# Designing a minibinder for a DUF6990 protein

The target is a DUF6990 domain-containing protein from Micrococcales.

Target sequence: MTQPDVIETVRGLGWSVHRVAGGPECRFTLLDRMLTITPRVRTGSVQTLRLNPGVGTAAFDRAYDAVSGDRDRVTHPFLHDFGDTGTIRTDRLSEGDVRSACARILDWAAAQDLDQEVRRLSEAPTDSPGNLPVMHLAALALTGQLDRLREYAASFARGDRLGFVPYIDRGHLERAISHAMPRAADERDAPVA

Starting binder: MNPDEPVTFEVEGVKYMALPAGNDDDDNVYDIVDLDGQPYIQYQVKVKSLEDLVKHPEEYIKR

Predicted complex (target, then binder):
Amino acid sequence: MTQPDVIETVRGLGWSVHRVAGGPECRFTLLDRMLTITPRVRTGSVQTLRLNPGVGTAAFDRAYDAVSGDRDRVTHPFLHDFGDTGTIRTDRLSEGDVRSACARILDWAAAQDLDQEVRRLSEAPTDSPGNLPVMHLAALALTGQLDRLREYAASFARGDRLGFVPYIDRGHLERAISHAMPRAADERDAPVA
Amino acid sequence: MNPDEPVTFEVEGVKYMALPAGNDDDDNVYDIVDLDGQPYIQYQVKVKSLEDLVKHPEEYIKR
């Protein structure tokens, strides 16, 4: 099987296929969980399939999009397994192998404690590298940690960036604060039309 | 040498993994993941060689 063959098998299993900057990304919704895979097929003495599974939530995706204001992706998985869960080594890759690997990925994604992973993100250092600062702010916004976000914004206003990477600015903090605020209770009591 | 084995490297104390990701046996294409933070993935990074990636990772890693 080639990578296009794998992608068609994955599509046949109910995954949607999206083109991203790195090529095809396959997505699947399992209840509140948003799964991603990025199939890679290499042929050598054996065939190696790597699916590189990731999992997140629609709620985290919305928080991430709100904070960033400038999207790179439709989904933002915050937990991955780059090990054996999504990996097959075989002499001849089959559709059955792909189906089996996708089943293992669904089981893996269902077993993750995503609330614990969001808590870990909310505890990340403010001087973290890469994409972790945006994920940190998204986790704080998602969990309504308004006091901490306001402390960050006050610190920026005084000229102390807390070690945040340069791409994080006051706009990120203000959008995180706005997302963290609850809706007014009056909208729940609105007259039924 | 095993071309299917991931390779770990560091940039300024942060650990990364290069996952072999080239289609049709393209040996110089990797998915690069951040191991110490939450996964920040650069897909399908074309490198001059694996040695050049490990030796000069700052030319390939977006931060």

All structures and binding effects described here are computed, not measured in a laboratory.

## Step 1: Ala21 to Tyr, Gln44 to Asp

Consider Ala21 to Tyr and Gln44 to Asp in the binder. Do they raise, lower, or preserve binding?

Prediction: They preserve it. Tyr21 keeps alanine's contact with target Arg40 and also reaches Arg42, Thr48 and Arg50, while Asp44 forms a salt bridge with target Arg40. However, the binder shifts and loses other contacts with Arg42, which may cancel the gains. The starting design remains the reference, the best so far, on which each step builds.

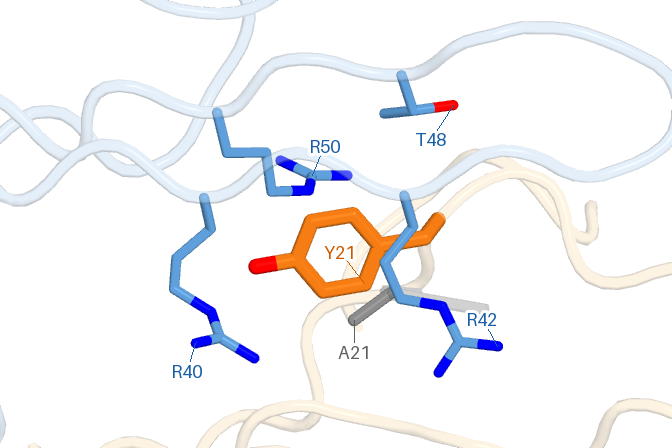
Ala21 to Tyr in the new pose, with the old side chain gray, the new one orange, and target Arg40, Arg42, Thr48 and Arg50 blue. These views use one predicted model apiece and draw its polar contacts as dashes; the discussion ignores those that don't recur across predictions.

## Step 2: Pro20 to Val, Ile41 to Val

Are valines at binder strand positions 20 and 41 worth having?

Prediction: Not for binding; no change is expected. Val20 still rests against target Arg42, and Val41 against target His80 and Phe82. Position 41 loses its backbone hydrogen bond to target Arg73, and binder Asp4 releases target Arg42 and Arg50. New hydrogen bonds from binder Asp24 to target Thr43 may compensate. The reference stays.

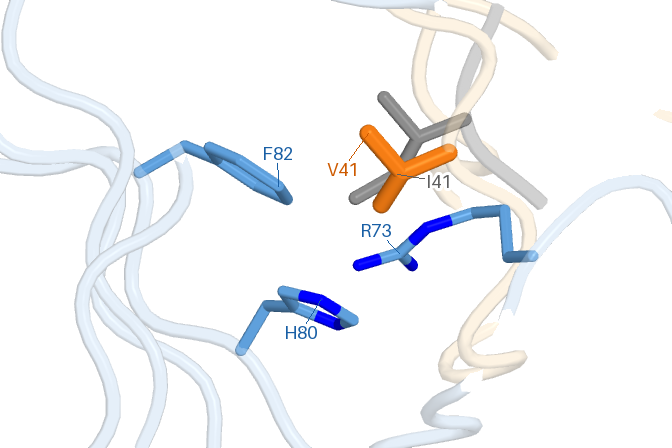
Ile41 to Val beside target Arg73, His80 and Phe82.

## Step 3: Glu12 to Asp, Tyr43 to Pro

Would you expect these loop replacements to help the binder engage the target?

Prediction: No, engagement seems unaffected. Position 12 makes no lasting contact either way. Pro43 keeps tyrosine's contact with target Gly22 but not Thr38, suggesting the aromatic ring is dispensable. Neither replacement is kept.

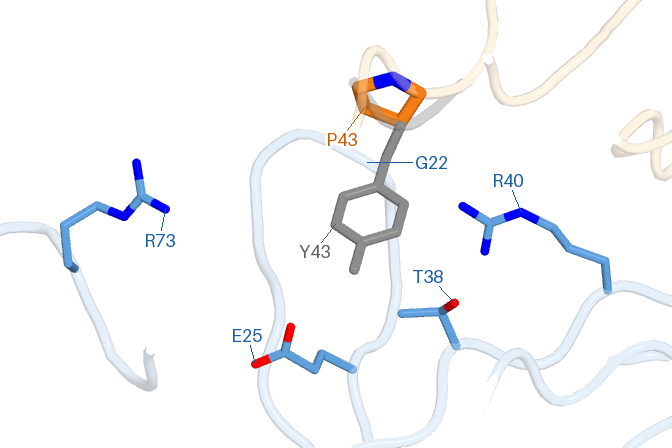
Tyr43 to Pro near target Gly22 and Thr38.

## Step 4: Gly22 to Gln, Asp31 to Phe

What does this pair do to the binder's affinity?

Prediction: It lowers it. In the reference, the backbone of binder Gly22 hydrogen-bonds to target Arg42, and Asp31 pairs with target Arg40. Phenylalanine cannot form that salt bridge, and glutamine may constrain the loop. The variant cannot be placed reliably, so both explanations are inferences.

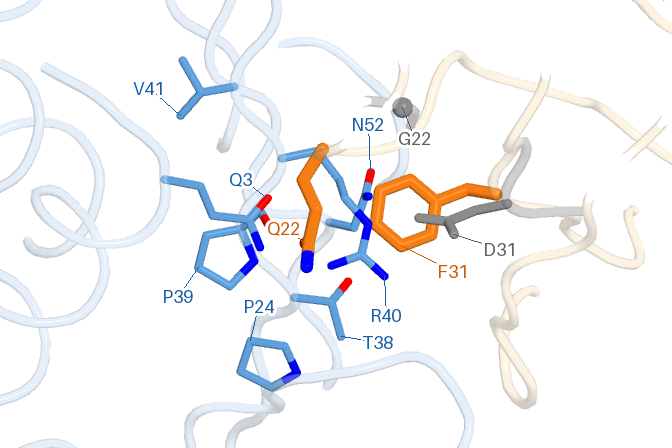
Gly22 to Gln and Asp31 to Phe, overlaid on the reference pose near target Arg40 and Val41.

## Step 5: Asp26 to Val, Asp27 to Phe

Consider making these two binder residues hydrophobic. Does binding rise, fall, or hold?

Prediction: It falls. Both aspartates engage target Arg42, Asp26 through its backbone and Asp27 through a salt bridge. No dependable pose emerges, but removing negative charge beside an arginine is a plausible cause.

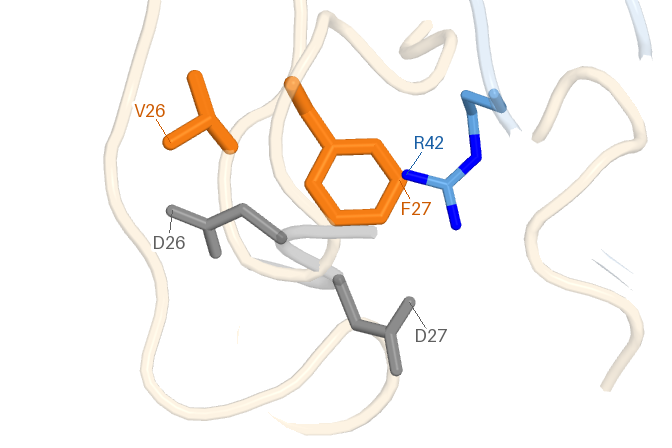
Asp26 to Val and Asp27 to Phe, overlaid on the reference pose beside target Arg42.

## Step 6: Asp4 to Phe, Ala21 to Lys

Is it worth giving the binder Phe4 and Lys21?

Prediction: Probably not; binding is expected to fall. Phe4 cannot reproduce aspartate's salt bridge with target Arg42, and Lys21 puts positive charge where alanine touched target Arg40. Either could hurt, though the variant's placement is uncertain.

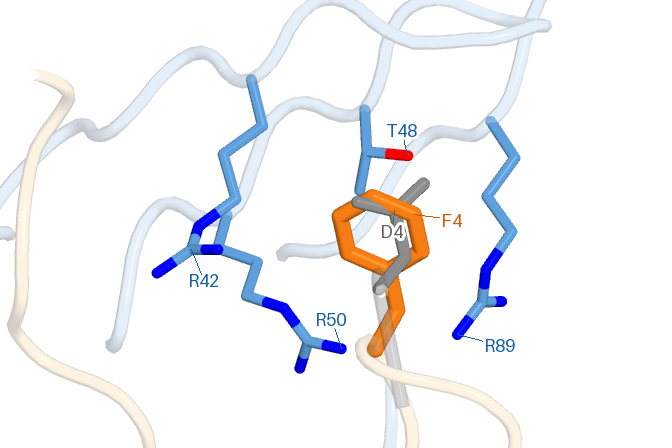
Asp4 to Phe near target Arg42, Arg50 and Arg89.

## Step 7: Gln38 to Ile, Gln44 to Ile

Should swapping these glutamines for isoleucines help the binder?

Prediction: No, it should hinder engagement. Gln38 has no persistent partner, while Gln44 lies against target Gly22 and Arg40. That arginine may prefer a polar neighbour, which fits the tolerated Asp44 of step 1, but there is no reliable pose to check.

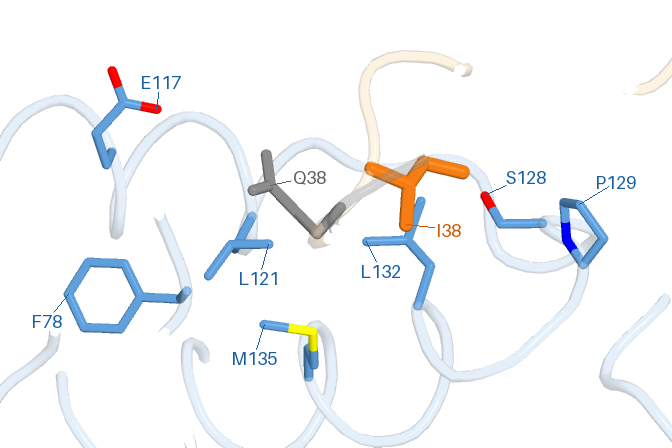
Gln38 to Ile, overlaid on the reference pose near target Phe78, Leu132 and Met135.

## Step 8: Gly22 to Asp, Ile41 to Met

How do Asp22 and Met41 affect the binder's affinity?

Prediction: They lower it. An acid might seem suited to nearby target Arg42, but binder Gly22 engages it through the backbone, where glycine's flexibility may matter more. Methionine could also fit target His80 and Phe82 less well than isoleucine. The new contacts are unresolved.

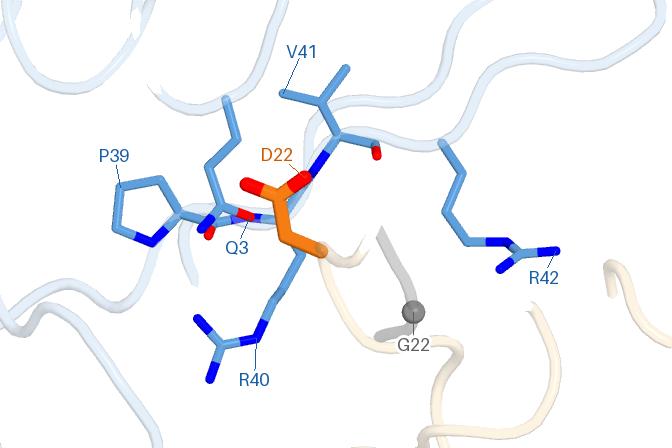
Gly22 to Asp, overlaid on the reference pose near target Arg40, Val41 and Arg42.

## Step 9: Asp4 to Glu, Asp31 to Ala

Consider lengthening one binder acid and removing another. Is binding raised, lowered, or preserved?

Prediction: It is lowered. Glu4 retains the charge that paired with target Arg42, whereas Ala31 cannot pair with target Arg40. The latter is the likelier cost, although the pose is uncertain and the effects cannot be separated.

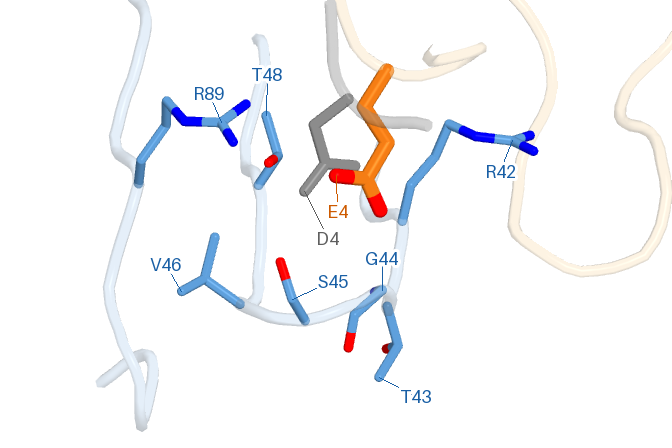
Asp4 to Glu near target Arg42, Thr48 and Arg89.

## Step 10: Asn23 to Phe, Ile41 to Leu

Would Phe23 and Leu41 be worthwhile in the binder?

Prediction: Probably not; weaker binding is expected. Asn23 touches target Gln3, a polar neighbour that may not suit phenylalanine. Against target His80 and Phe82, position 41 may prefer the beta-branched isoleucine and valine. Without a trustworthy pose, both ideas are tentative.

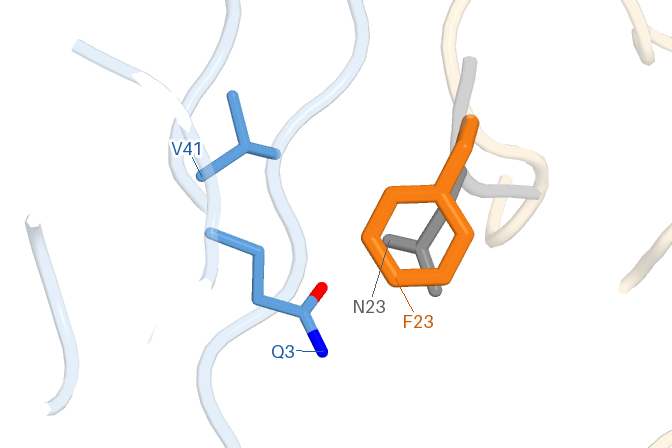
Asn23 to Phe beside target Gln3 and Val41.

## Step 11: Asp24 to Gly, Asp36 to Glu

Would you expect Gly24 and Glu36 to help the binder engage?

Prediction: Yes, they should help greatly. Neither aspartate had a stable contact. Gly24 now forms backbone-to-backbone hydrogen bonds with target Val41 and Thr43, and its backbone also bonds to target Arg42. Losing the side chain probably lets the loop settle along this strand. Glu36 only grazes target Arg120, so glycine looks more important, though it is not tested alone. This design becomes the reference.

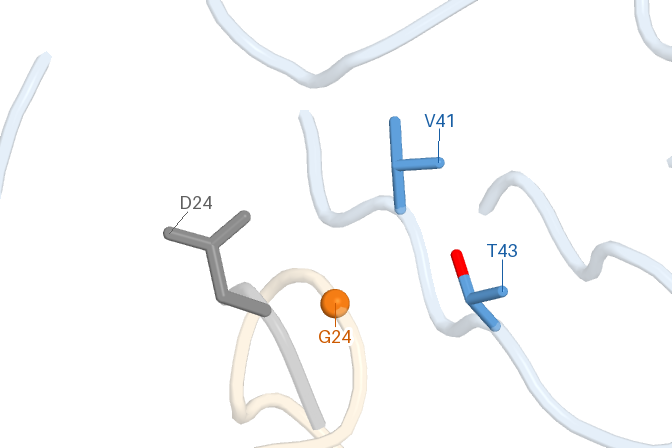
Asp24 to Gly beside target Val41 and Thr43.

## Step 12: Pro39 to Asp, Tyr43 to Pro

What do Asp39 and Pro43 do to the binder's affinity?

Prediction: They raise it. Position 39 trades target Leu132 and Met135 for the polar Asn131, and Pro43 sits against target Ala21 and Gly22. Elsewhere, binder Glu5 gains a salt bridge with target Arg89, and binder Asp34 a hydrogen bond to target Asn131. Since Pro43 appeared in a neutral pair in step 3, Asp39 may contribute more, but the background differs. Both join the reference.

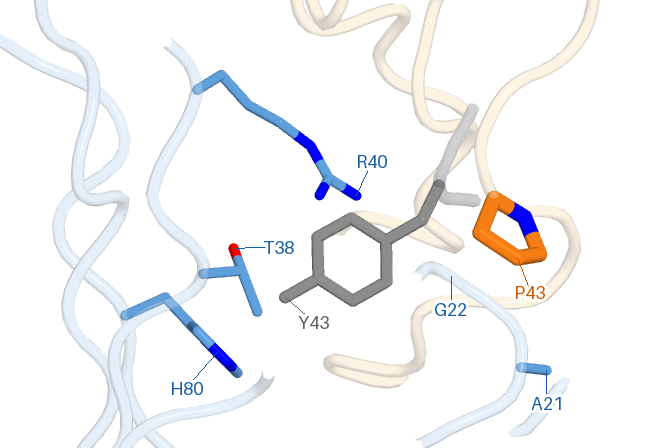
Tyr43 to Pro near target Ala21, Gly22 and Thr38.

## Step 13: Pro6 to Arg, Asn23 to Ala

Consider Arg6 and Ala23 in the binder. Do they strengthen, weaken, or preserve binding?

Prediction: They weaken it sharply. Pro6 rested on target Arg50. Arg6 brings a like charge close to it, probably offsetting a new salt bridge with target Asp84. Ala23 gives up asparagine's hydrogen bond to the backbone of target Val41, and binder Glu5 loses target Arg89.

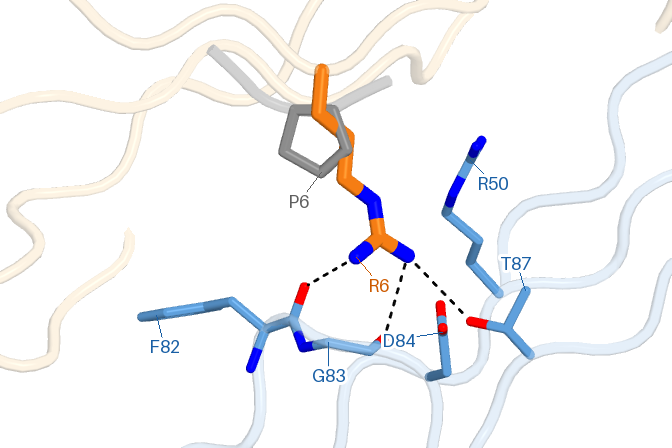
Pro6 to Arg near target Arg50, Gly83 and Asp84.

## Step 14: Leu19 to Tyr, Gly22 to Val

Are these larger binder side chains worth adding?

Prediction: Probably not; binding should fall steeply. Leu19 makes a hydrophobic contact with target Phe82 that tyrosine might disturb. Binder Gly22 now only brushes target Arg40, Val41 and Arg42, so valine may do harm by distorting the loop. The variant has no convincing pose.

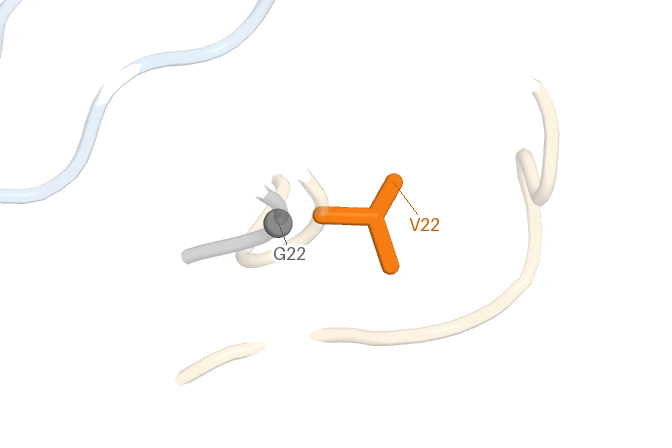
Gly22 to Val, with no target residue near enough to draw.

## Step 15: Asp31 to Pro, Tyr40 to Phe

Would you expect these strand replacements to help the binder?

Prediction: No, they should severely hinder engagement. Pro31 removes the charge facing target Arg40 and may disrupt its own strand. Phe40 keeps the ring that met target Phe82 and seems the milder change, though the complex cannot be modelled with confidence.

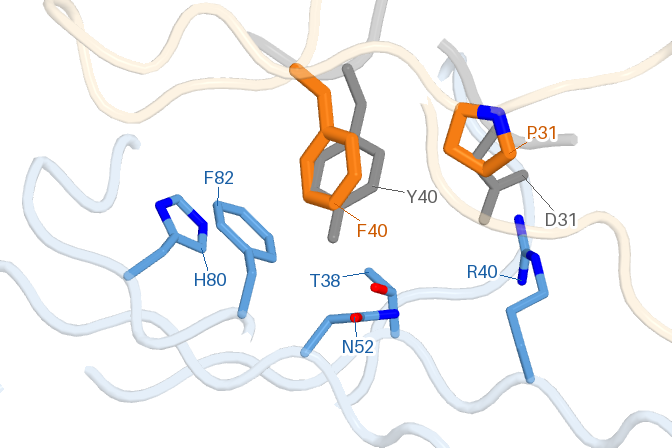
Asp31 to Pro and Tyr40 to Phe near target Arg40, His80 and Phe82.

## Step 16: Val11 to Leu, Gly37 to Ala

What happens to affinity with Leu11 and Ala37 in the binder?

Prediction: It rises. Gly37 offered a backbone hydrogen bond to target Asn131, whereas alanine nestles against both Asn131 and Leu132, plausibly filling a small gap. The binder's backbone also gains hydrogen bonds to target His80 and Arg120. Position 11 makes no steady contact but could act through the fold. Both replacements enter the reference.

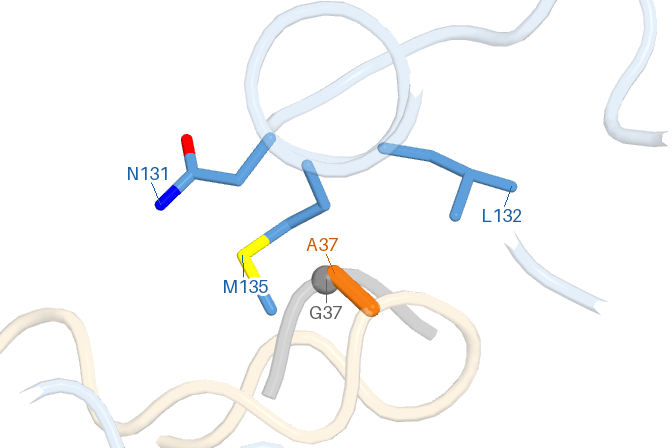
Gly37 to Ala beside target Asn131, Leu132 and Met135.

## Step 17: Asp27 to Ile, Lys55 to Glu

Consider Ile27 and Glu55 in the binder. Do they raise, lower, or preserve binding?

Prediction: They lower it greatly. Ile27 reduces a salt bridge with target Arg42 to a glancing touch. Binder Asn23 and Gly24 lose hydrogen bonds to target Val41 and Arg42, respectively, and new backbone bonds to Arg42 apparently cannot compensate. Helix position 55 has no regular target contact, making position 27 the likelier cause.

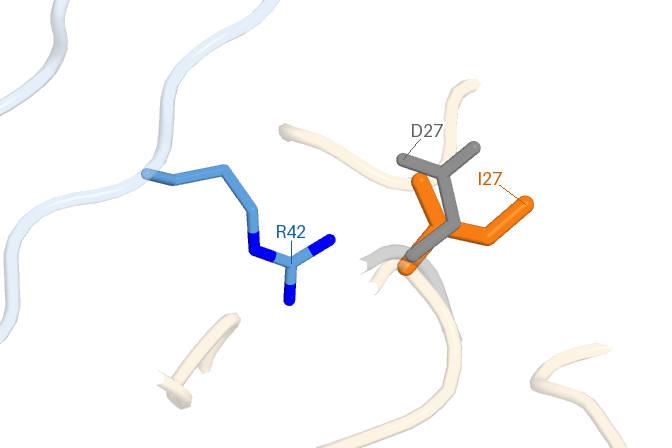
Asp27 to Ile beside target Arg42.

## The resulting design

The best design comes from step 16 and is predicted to bind far better than the start. It carries Val11 to Leu, Asp24 to Gly, Asp36 to Glu, Gly37 to Ala, Pro39 to Asp and Tyr43 to Pro.

Final binder: MNPDEPVTFELEGVKYMALPAGNGDDDNVYDIVDLEAQDYIQPQVKVKSLEDLVKHPEEYIKR

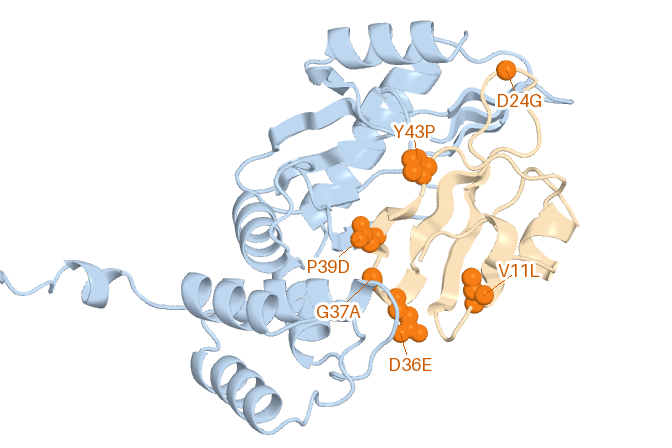
The final complex, with the target pale blue, the binder pale orange and changed side chains as orange spheres.

## What this target wants

The predictions favor acids facing the target's arginines: binder Asp4 and Asp27 at Arg42, Asp31 at Arg40, Glu5 at Arg89 and Asp39 at Arg73. They also favor glycines at binder positions 22 and 24, flanking Asn23, in a loop that hydrogen-bonds along the target strand from Val41 to Thr43.

Hydrophobic contacts complete the modelled interface. Binder Met17, Leu19, Val33, Leu35 and Tyr40 surround target Phe82, while the compact Pro6 and Ala37 meet target Arg50 and Leu132, respectively.

The predictions argue against removing binder Asp27 or Asp31, enlarging binder Gly22, or placing positive charge beside target Arg40 or Arg50. Because replacements come in pairs throughout, each single-position preference remains an inference.